# Mutating a minibinder against ferrous iron transport protein A

The binding site on ferrous iron transport protein A from Bacteroidota posed a mixed chemical problem. It combined nonpolar side chains, an exposed strand edge, a loop rich in backbone polar groups and charged arginines. A binder had to cover the greasy parts while replacing the hydrogen bonds that the polar parts made with water. All structures and binding effects reported here were computed, and none were measured.

Target sequence: MKLSELKYGETASITGLSDQCRGEARRRLLDLGFVRGTIITVQNISPLGNPIAYSLRDTLIALRKEQADKVFVEREVLKNE

Starting binder, 73 residues: DNNEKEKEKIINILAKIILILLEILQQGKESKKIAKIMAKIIKILIRLAEKLGKKVILDEEDQEKVDELDNEQ

Predicted structure:
């Protein structure tokens, strides 16, 4: 699923970056820790829903939906259905 | 331990204000003078969050816009 699909307070593990994320934008995200296995949490959402502040390692990262759409995650919320 | 919980509460408030300001700047309806003030406030809030132990990073486009507004004379 995409990082942008997480709701407030949800936690997920990064699985990778989209092939559409290229060049300097990709390098910047990788340097910030957007690599497979890193835990990320939705910490704050703006009143209109964009940007969203994510917590990753010891950093708060404010991303627009365009960039968050390029990050893939796997949700850690336990589901009972 | 209580001190760490208070720092997290303050950081959360700072983050909310930063997001609100970024959202307003993206709409672009404010005067250039007001936009410059908002950019300065964003940088101040980021610095305060860092002093409380939380590094704050903006999306590249937002960081560039904030830097451009703050660097104009």
């Amino acid at each position: 699923m995409k990082l942008s699909e997480l709701k407030y307070g949800e936690t997920a593990s990064i699985t990778g970056l989209s092939d559409q994320c290229r060049g300097e934008a990709r390098r910047r995200l990788l340097d910030l820790g957007f690599v497979r296995g890193t835990i990320i949490t939705v910490q704050n959402i703006s009143p209109l829903g964009n940007p969203i502040a994510y917590s990753l390692r010891d950093t708060l990262i404010a991303l627009r939906k365009e960039q968050a759409d390029k990050v893939f995650v796997e949700r850690e919320v336990l589901k009972n259905e | 331990d209580n001190n760490e919980k208070e720092k997290e509460k303050i950081i959360n408030i700072l983050a909310k204000i930063i997001l609100i300001l970024l959202e307003i700047l993206q709409q672009g309806k404010e005067s250039k003078k007001i936009a410059k003030i908002m950019a300065k406030i964003i940088k101040i809030l980021i610095r305060l969050a860092e002093k409380l132990g939380k590094k704050v990073i903006l999306d590249e486009e937002d960081q560039e816009k904030v830097d451009e507004l703050d660097n104009e004379q």

In the starting model, the binder's first helix lay along target residues Asn44 to Ala53, and a short binder strand paired with target Leu60 and Ala62. The following loop and third helix met target Arg64. Every mutation was made in the binder, and each variant was compared with the baseline, the best design up to that point.

## The first helix and the target's Ser46–Pro51 loop

The p.Lys16Ile/p.Glu23Arg variant was predicted to bind the target worse and was dropped. In the first helix, Ile16 rested against target Asn44, which lysine had only grazed. Glu23 had hydrogen-bonded to target Ser46 and the Leu48 backbone; arginine lost both bonds, although it reached the target's Asn50 backbone. Replacing an acceptor with a donor may have mismatched this loop, but the two mutations were not separated.

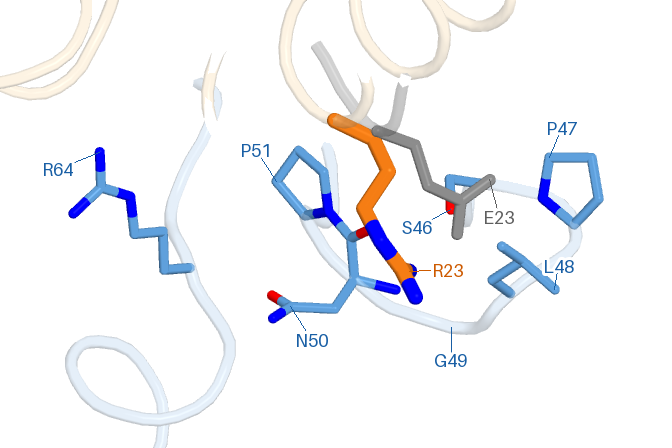
Close-up of p.Glu23Arg with target Ser46 to Pro51 and Arg64, showing the old side chain in gray, the new one in orange and target residues in blue. These views use one predicted model apiece and draw its polar contacts as dashes; some don't hold up in repeat predictions, and the text doesn't count them.

Our calculations indicated that p.Leu19Asn/p.Ile20Leu strongly disfavored complex formation. Leu19 had nestled among target Asn44, Ile45, Ser46, Pro51, Ile52 and Ala53. Asparagine hydrogen-bonded to the target backbone at Asn44 and Pro51 but kept its packing only with Pro51. Since Leu20 still touched target Pro47, the lost nonpolar contact at position 19 was the likelier cause.

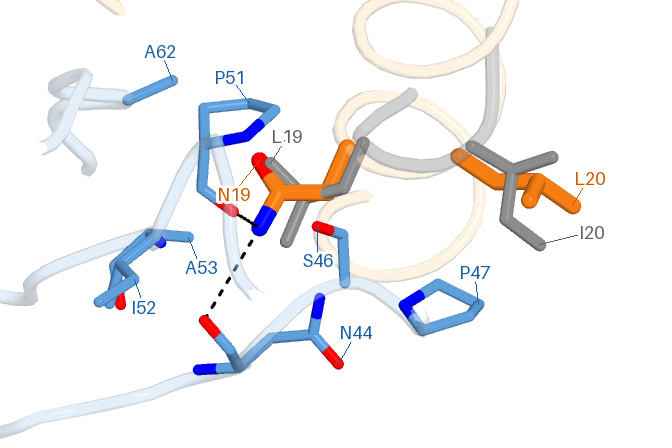
Close-up of p.Leu19Asn/p.Ile20Leu with target Asn44, Ser46, Pro47, Pro51, Ile52 and Ala53.

The p.Leu19Arg variant's predicted engagement with the target faded sharply. No reliable bound arrangement emerged, so new contacts could not be read. A long, charged side chain was presumably hard to accommodate in the pocket that leucine had filled.

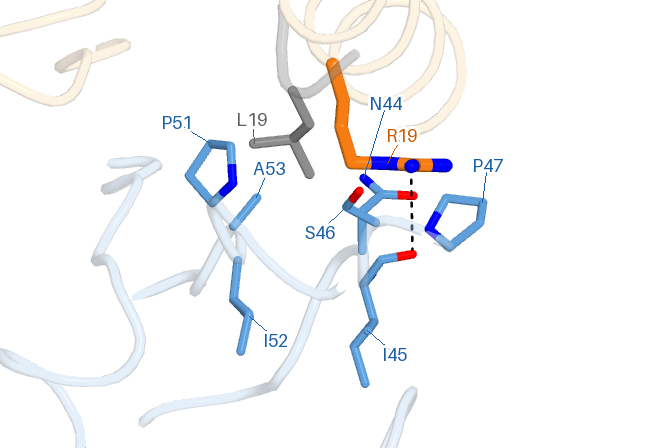
Close-up of p.Leu19Arg with target Asn44 to Pro47 and Pro51 to Ala53.

## The strand edge, target Arg64 and the neighboring helix face

Scoring p.Asp59Glu suggested essentially unchanged binding, and the baseline stayed. In the loop after the binder's strand, either acid hydrogen-bonded to the target backbone at Ala62 and Arg64 and lay against Arg64. The extra methylene added no contact, and binder Gln26 lost its hydrogen bond to that arginine.

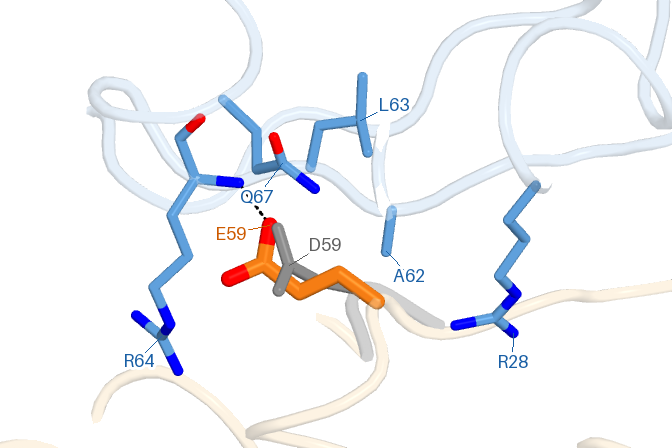
Close-up of p.Asp59Glu with target Arg28, Ala62, Leu63, Arg64 and Gln67.

The p.Glu23Thr variant was dropped for poorer predicted binding. Threonine kept the hydrogen bond to target Ser46 and the contact with Leu48, but traded the backbone bond at Leu48 for one at Asn50. Binder Leu22 and Asp59 also lost contacts with target Arg64. A short hydroxyl side chain apparently could not replace the carboxylate in this loop.

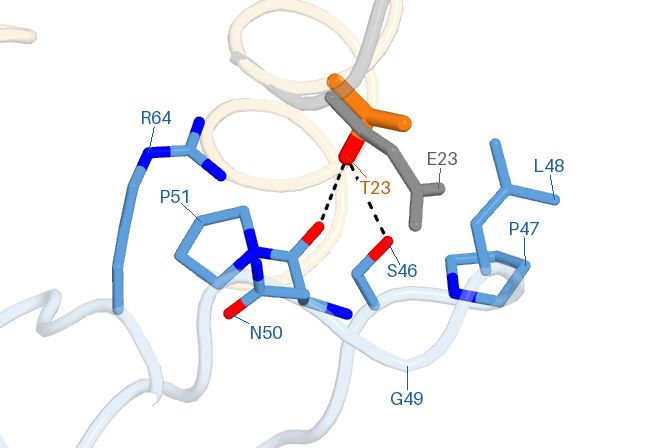
Close-up of p.Glu23Thr with target Ser46 to Pro51 and Arg64.

By our calculations, p.Glu23Tyr strongly disfavored the complex. The ring lay against target Pro47 and Leu48 but made neither of glutamate's hydrogen bonds. Nonpolar contact seemed a poor exchange for satisfying the loop's polar groups, even though binder Asp59 gained a salt bridge to target Arg64.

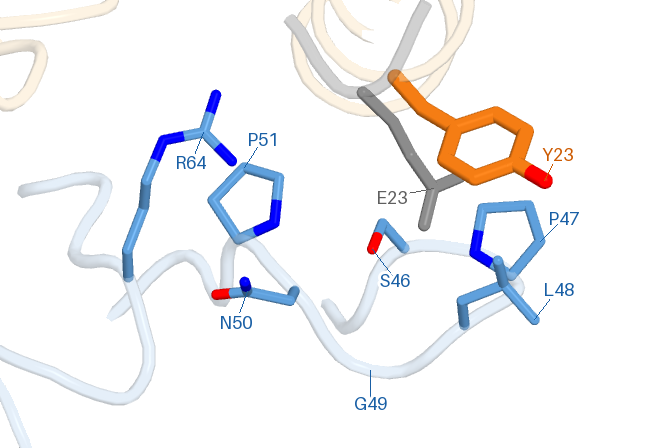
Close-up of p.Glu23Tyr with target Ser46 to Pro51 and Arg64.

With p.Ala15Trp/p.Ile57His, modelled engagement fell steeply. Ala15, in the first helix, had scarcely reached target Asn44 and Leu60. Tryptophan spread over these and target Gln43, Ala53, Ile61 and Ala62, while binder Leu19 lost target Pro51. On the strand, His57 kept the backbone pairing and the contact with target Leu32 but exchanged Thr59 for Ile61. Either crowding by the indole or a polar ring beside Leu32 could have been responsible.

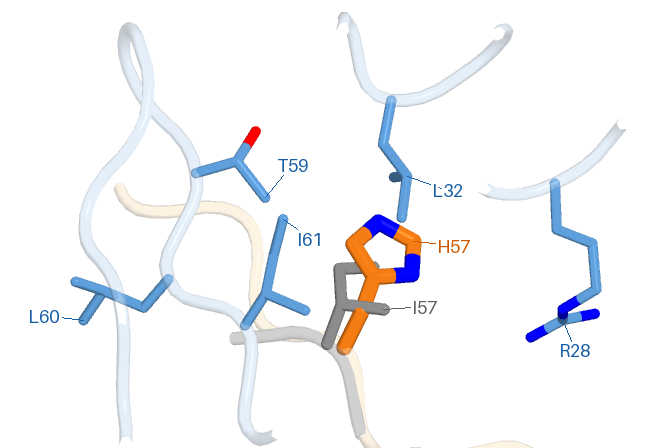
Close-up of p.Ile57His with target Arg28, Leu32, Thr59, Leu60 and Ile61.

Scoring p.Lys16Gln/p.Asp62Leu suggested better binding, and this variant became the baseline. Where lysine had made only glancing contact, Gln16 hydrogen-bonded to target Asn44 and the Ile45 backbone, as suits an amide that can both donate and accept. In the third helix, Leu62 gave up aspartate's salt bridge to target Arg64 and packed against that residue and Pro51 instead. Binder Glu23 and Gln26 also gained bonds to the target's Asn50 backbone, although Gln26 left Arg64. Either mutation, or both, could have supplied the gain.

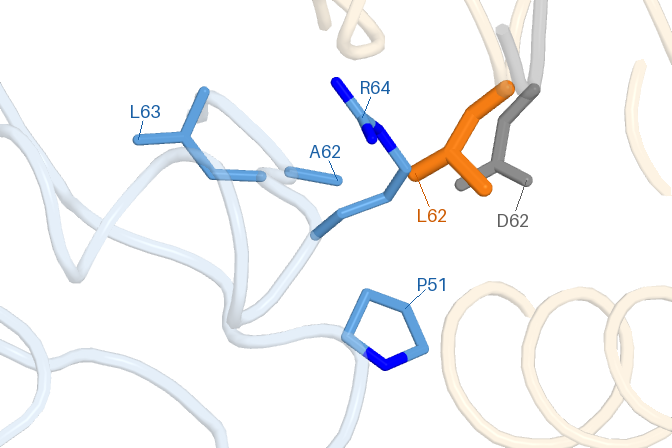
Close-up of p.Asp62Leu with target Pro51, Ala62, Leu63 and Arg64.

The p.Leu19Phe/p.Asp59Tyr variant was predicted to bind far worse and was dropped. Phe19 kept only target Ala53 among leucine's partners and moved toward Leu60 and Ala62. Binder Ile20 and Leu22 came away from target Pro47 and Pro51, suggesting that the ring had displaced the helix. Tyr59 added packing on target Pro51 but lost the Arg64 salt bridge and backbone bond that aspartate made in this baseline.

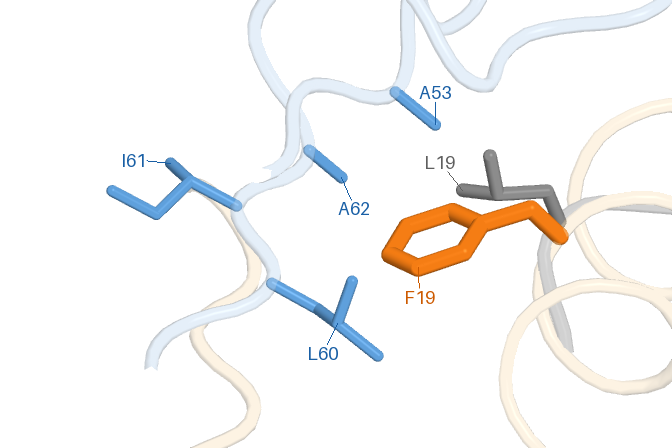
Close-up of p.Leu19Phe with target Ala53, Leu60, Ile61 and Ala62, with the old binder laid onto the new pose.

Our calculations indicated that p.Glu61Ala was roughly neutral toward complex formation, so it was not adopted. In the third helix, alanine still touched target Arg64 but could not form glutamate's salt bridge. That ion pair appeared dispensable, perhaps because binder Asp59 also paired with the arginine.

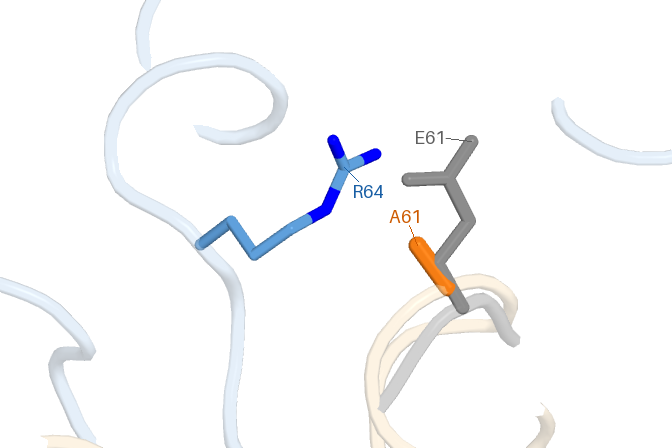
Close-up of p.Glu61Ala with target Arg64.

The p.Asn12Val/p.Val56Glu variant's computed engagement dropped sharply, and no dependable complex was obtained. Asn12, in the first helix, had hydrogen-bonded to target Asn44, which a valine side chain cannot do. Val56, on the strand, had rested on target Leu60, an unpromising neighbor for a carboxylate. Either mismatch might have explained the result.

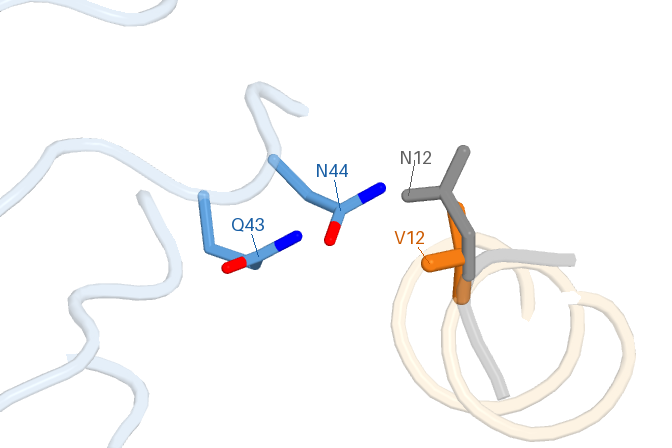
Close-up of p.Asn12Val with target Gln43 and Asn44.

Scoring p.Lys55Pro suggested little change in binding, and lysine was retained. Just before the binder's strand, proline lost the contact with target Thr59 but preserved the backbone hydrogen bond to Leu60. The position seemed to contribute mainly through its main chain.

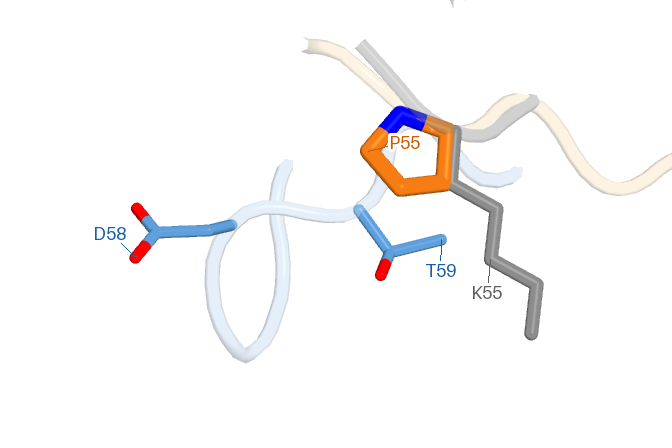
Close-up of p.Lys55Pro with target Asp58 and Thr59.

## The helix face around target Ala53 and Pro51

The p.Ala15Glu/p.Leu22Ala variant, predicted to bind worse, was dropped. Glu15 brought a charge against target Leu60, which alanine had just brushed. Ala22 still touched target Pro51, but with a smaller side chain. Binder Gln16 lost its bond to the target's Ile45 backbone, and Leu19 lost target Ile52. Both mutations plausibly loosened the helix's fit.

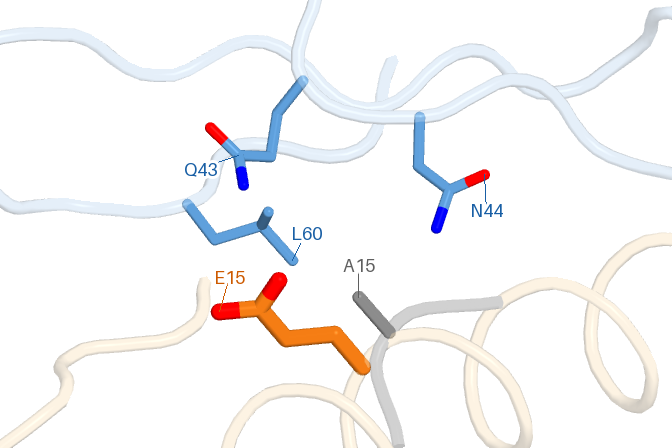
Close-up of p.Ala15Glu with target Gln43, Asn44 and Leu60.

Our calculations indicated that p.Leu19Phe/p.Leu62Tyr heavily disfavored complex formation. Tyr62 retained leucine's partners, target Pro51 and Arg64, whereas Phe19 held only target Ala53. Binder Gln16, Ile20 and Glu23 each lost a contact too. The repeated loss of packing suggested that phenylalanine was the wrong shape for the pocket, although it was never tested alone.

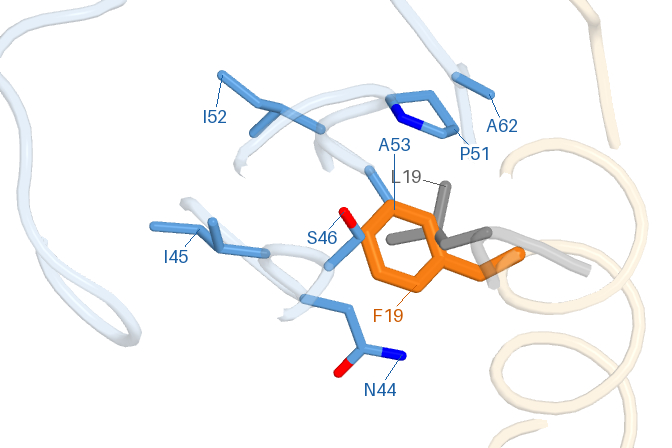
Close-up of p.Leu19Phe with target Asn44, Ile45, Ser46, Pro51, Ile52, Ala53 and Ala62.

The p.Ala15Met/p.Asp59Glu variant's predicted engagement intensified, making it the new baseline. Flexible, nonpolar Met15 packed against target Asn44, Ala53 and Leu60, apparently filling space that alanine had left open. Glu59 kept aspartate's contacts and extended to target Gln67, while binder Leu62 gained target Ala62. The earlier neutral result for p.Asp59Glu pointed toward methionine as the cause, but it came from a different baseline, without the Gln67 contact.

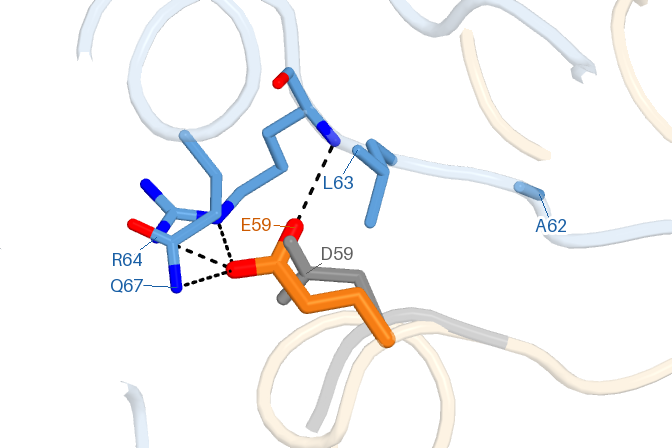
Close-up of p.Asp59Glu with target Ala62, Leu63, Arg64 and Gln67.

## The edges of the interface

Scoring p.Glu23Trp/p.Glu61Gln suggested poorer binding, and the baseline stood. Glu23 had been hydrogen-bonding to target Ser46 and the backbone of Leu48, Gly49 and Asn50. Tryptophan replaced this network with packing on Pro47 and Leu48. Gln61 exchanged the salt bridge to target Arg64 for a hydrogen bond. Because alanine had been tolerated at position 61, the loss probably arose at 23.

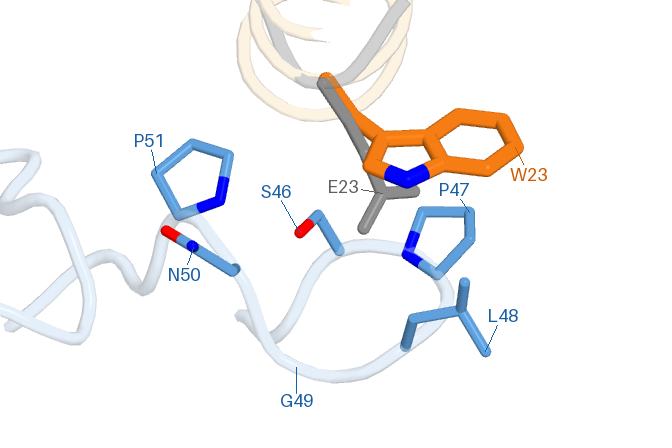
Close-up of p.Glu23Trp with target Ser46 to Pro51.

The p.Glu72Met variant was predicted to bind better and was kept. Neither side chain made a persistent target contact from this loop position near the binder's C terminus, so the contacts did not explain the gain.

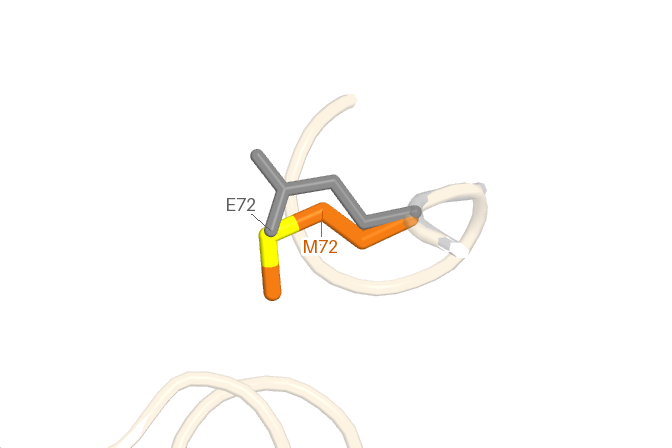
Close-up of p.Glu72Met, with no target residue near enough to be drawn.

## What the predictions favored at this site

The best design carried p.Ala15Met/p.Lys16Gln/p.Asp59Glu/p.Asp62Leu/p.Glu72Met. It was predicted to bind far better than the starting binder, with a confidently modelled interface.

Final binder: DNNEKEKEKIINILMQIILILLEILQQGKESKKIAKIMAKIIKILIRLAEKLGKKVILEEELQEKVDELDNMQ

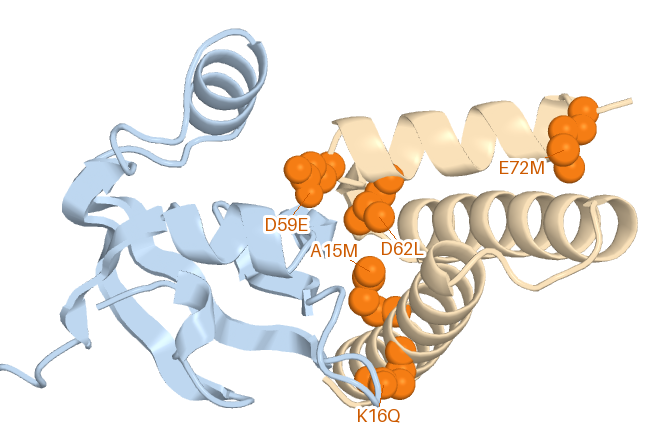
The whole final complex, with the target in pale blue, the binder in pale orange and side chains that differ from the start as orange spheres.

The predictions favored a first helix anchored by Leu19, a branched aliphatic side chain in the pocket between target Asn44 and Ala53. Nonpolar Met15, Ile20 and Leu22 flanked it in the best design. Hydrogen-bonding side chains bordered this patch: the amides of Asn12 and Gln16 at target Asn44, and the carboxylate of Glu23 in the target's Ser46–Asn50 loop.

The favored designs also kept backbone pairing with target Leu60 and Ala62, with nonpolar Val56 and Ile57 against target Leu60 and Leu32. Near target Arg64, they placed an acid at binder position 59 and leucine at 62. Positions 55 and 61 tolerated the proline and alanine tested there.

The predictions argued most clearly against polar, charged or aromatic residues at binder position 19 and against replacing Glu23. Less certainly, since the mutations came in pairs, they disfavored tryptophan or glutamate at 15, valine at 12, alanine at 22, polar residues at 56 and 57, and tyrosine at 59 or 62.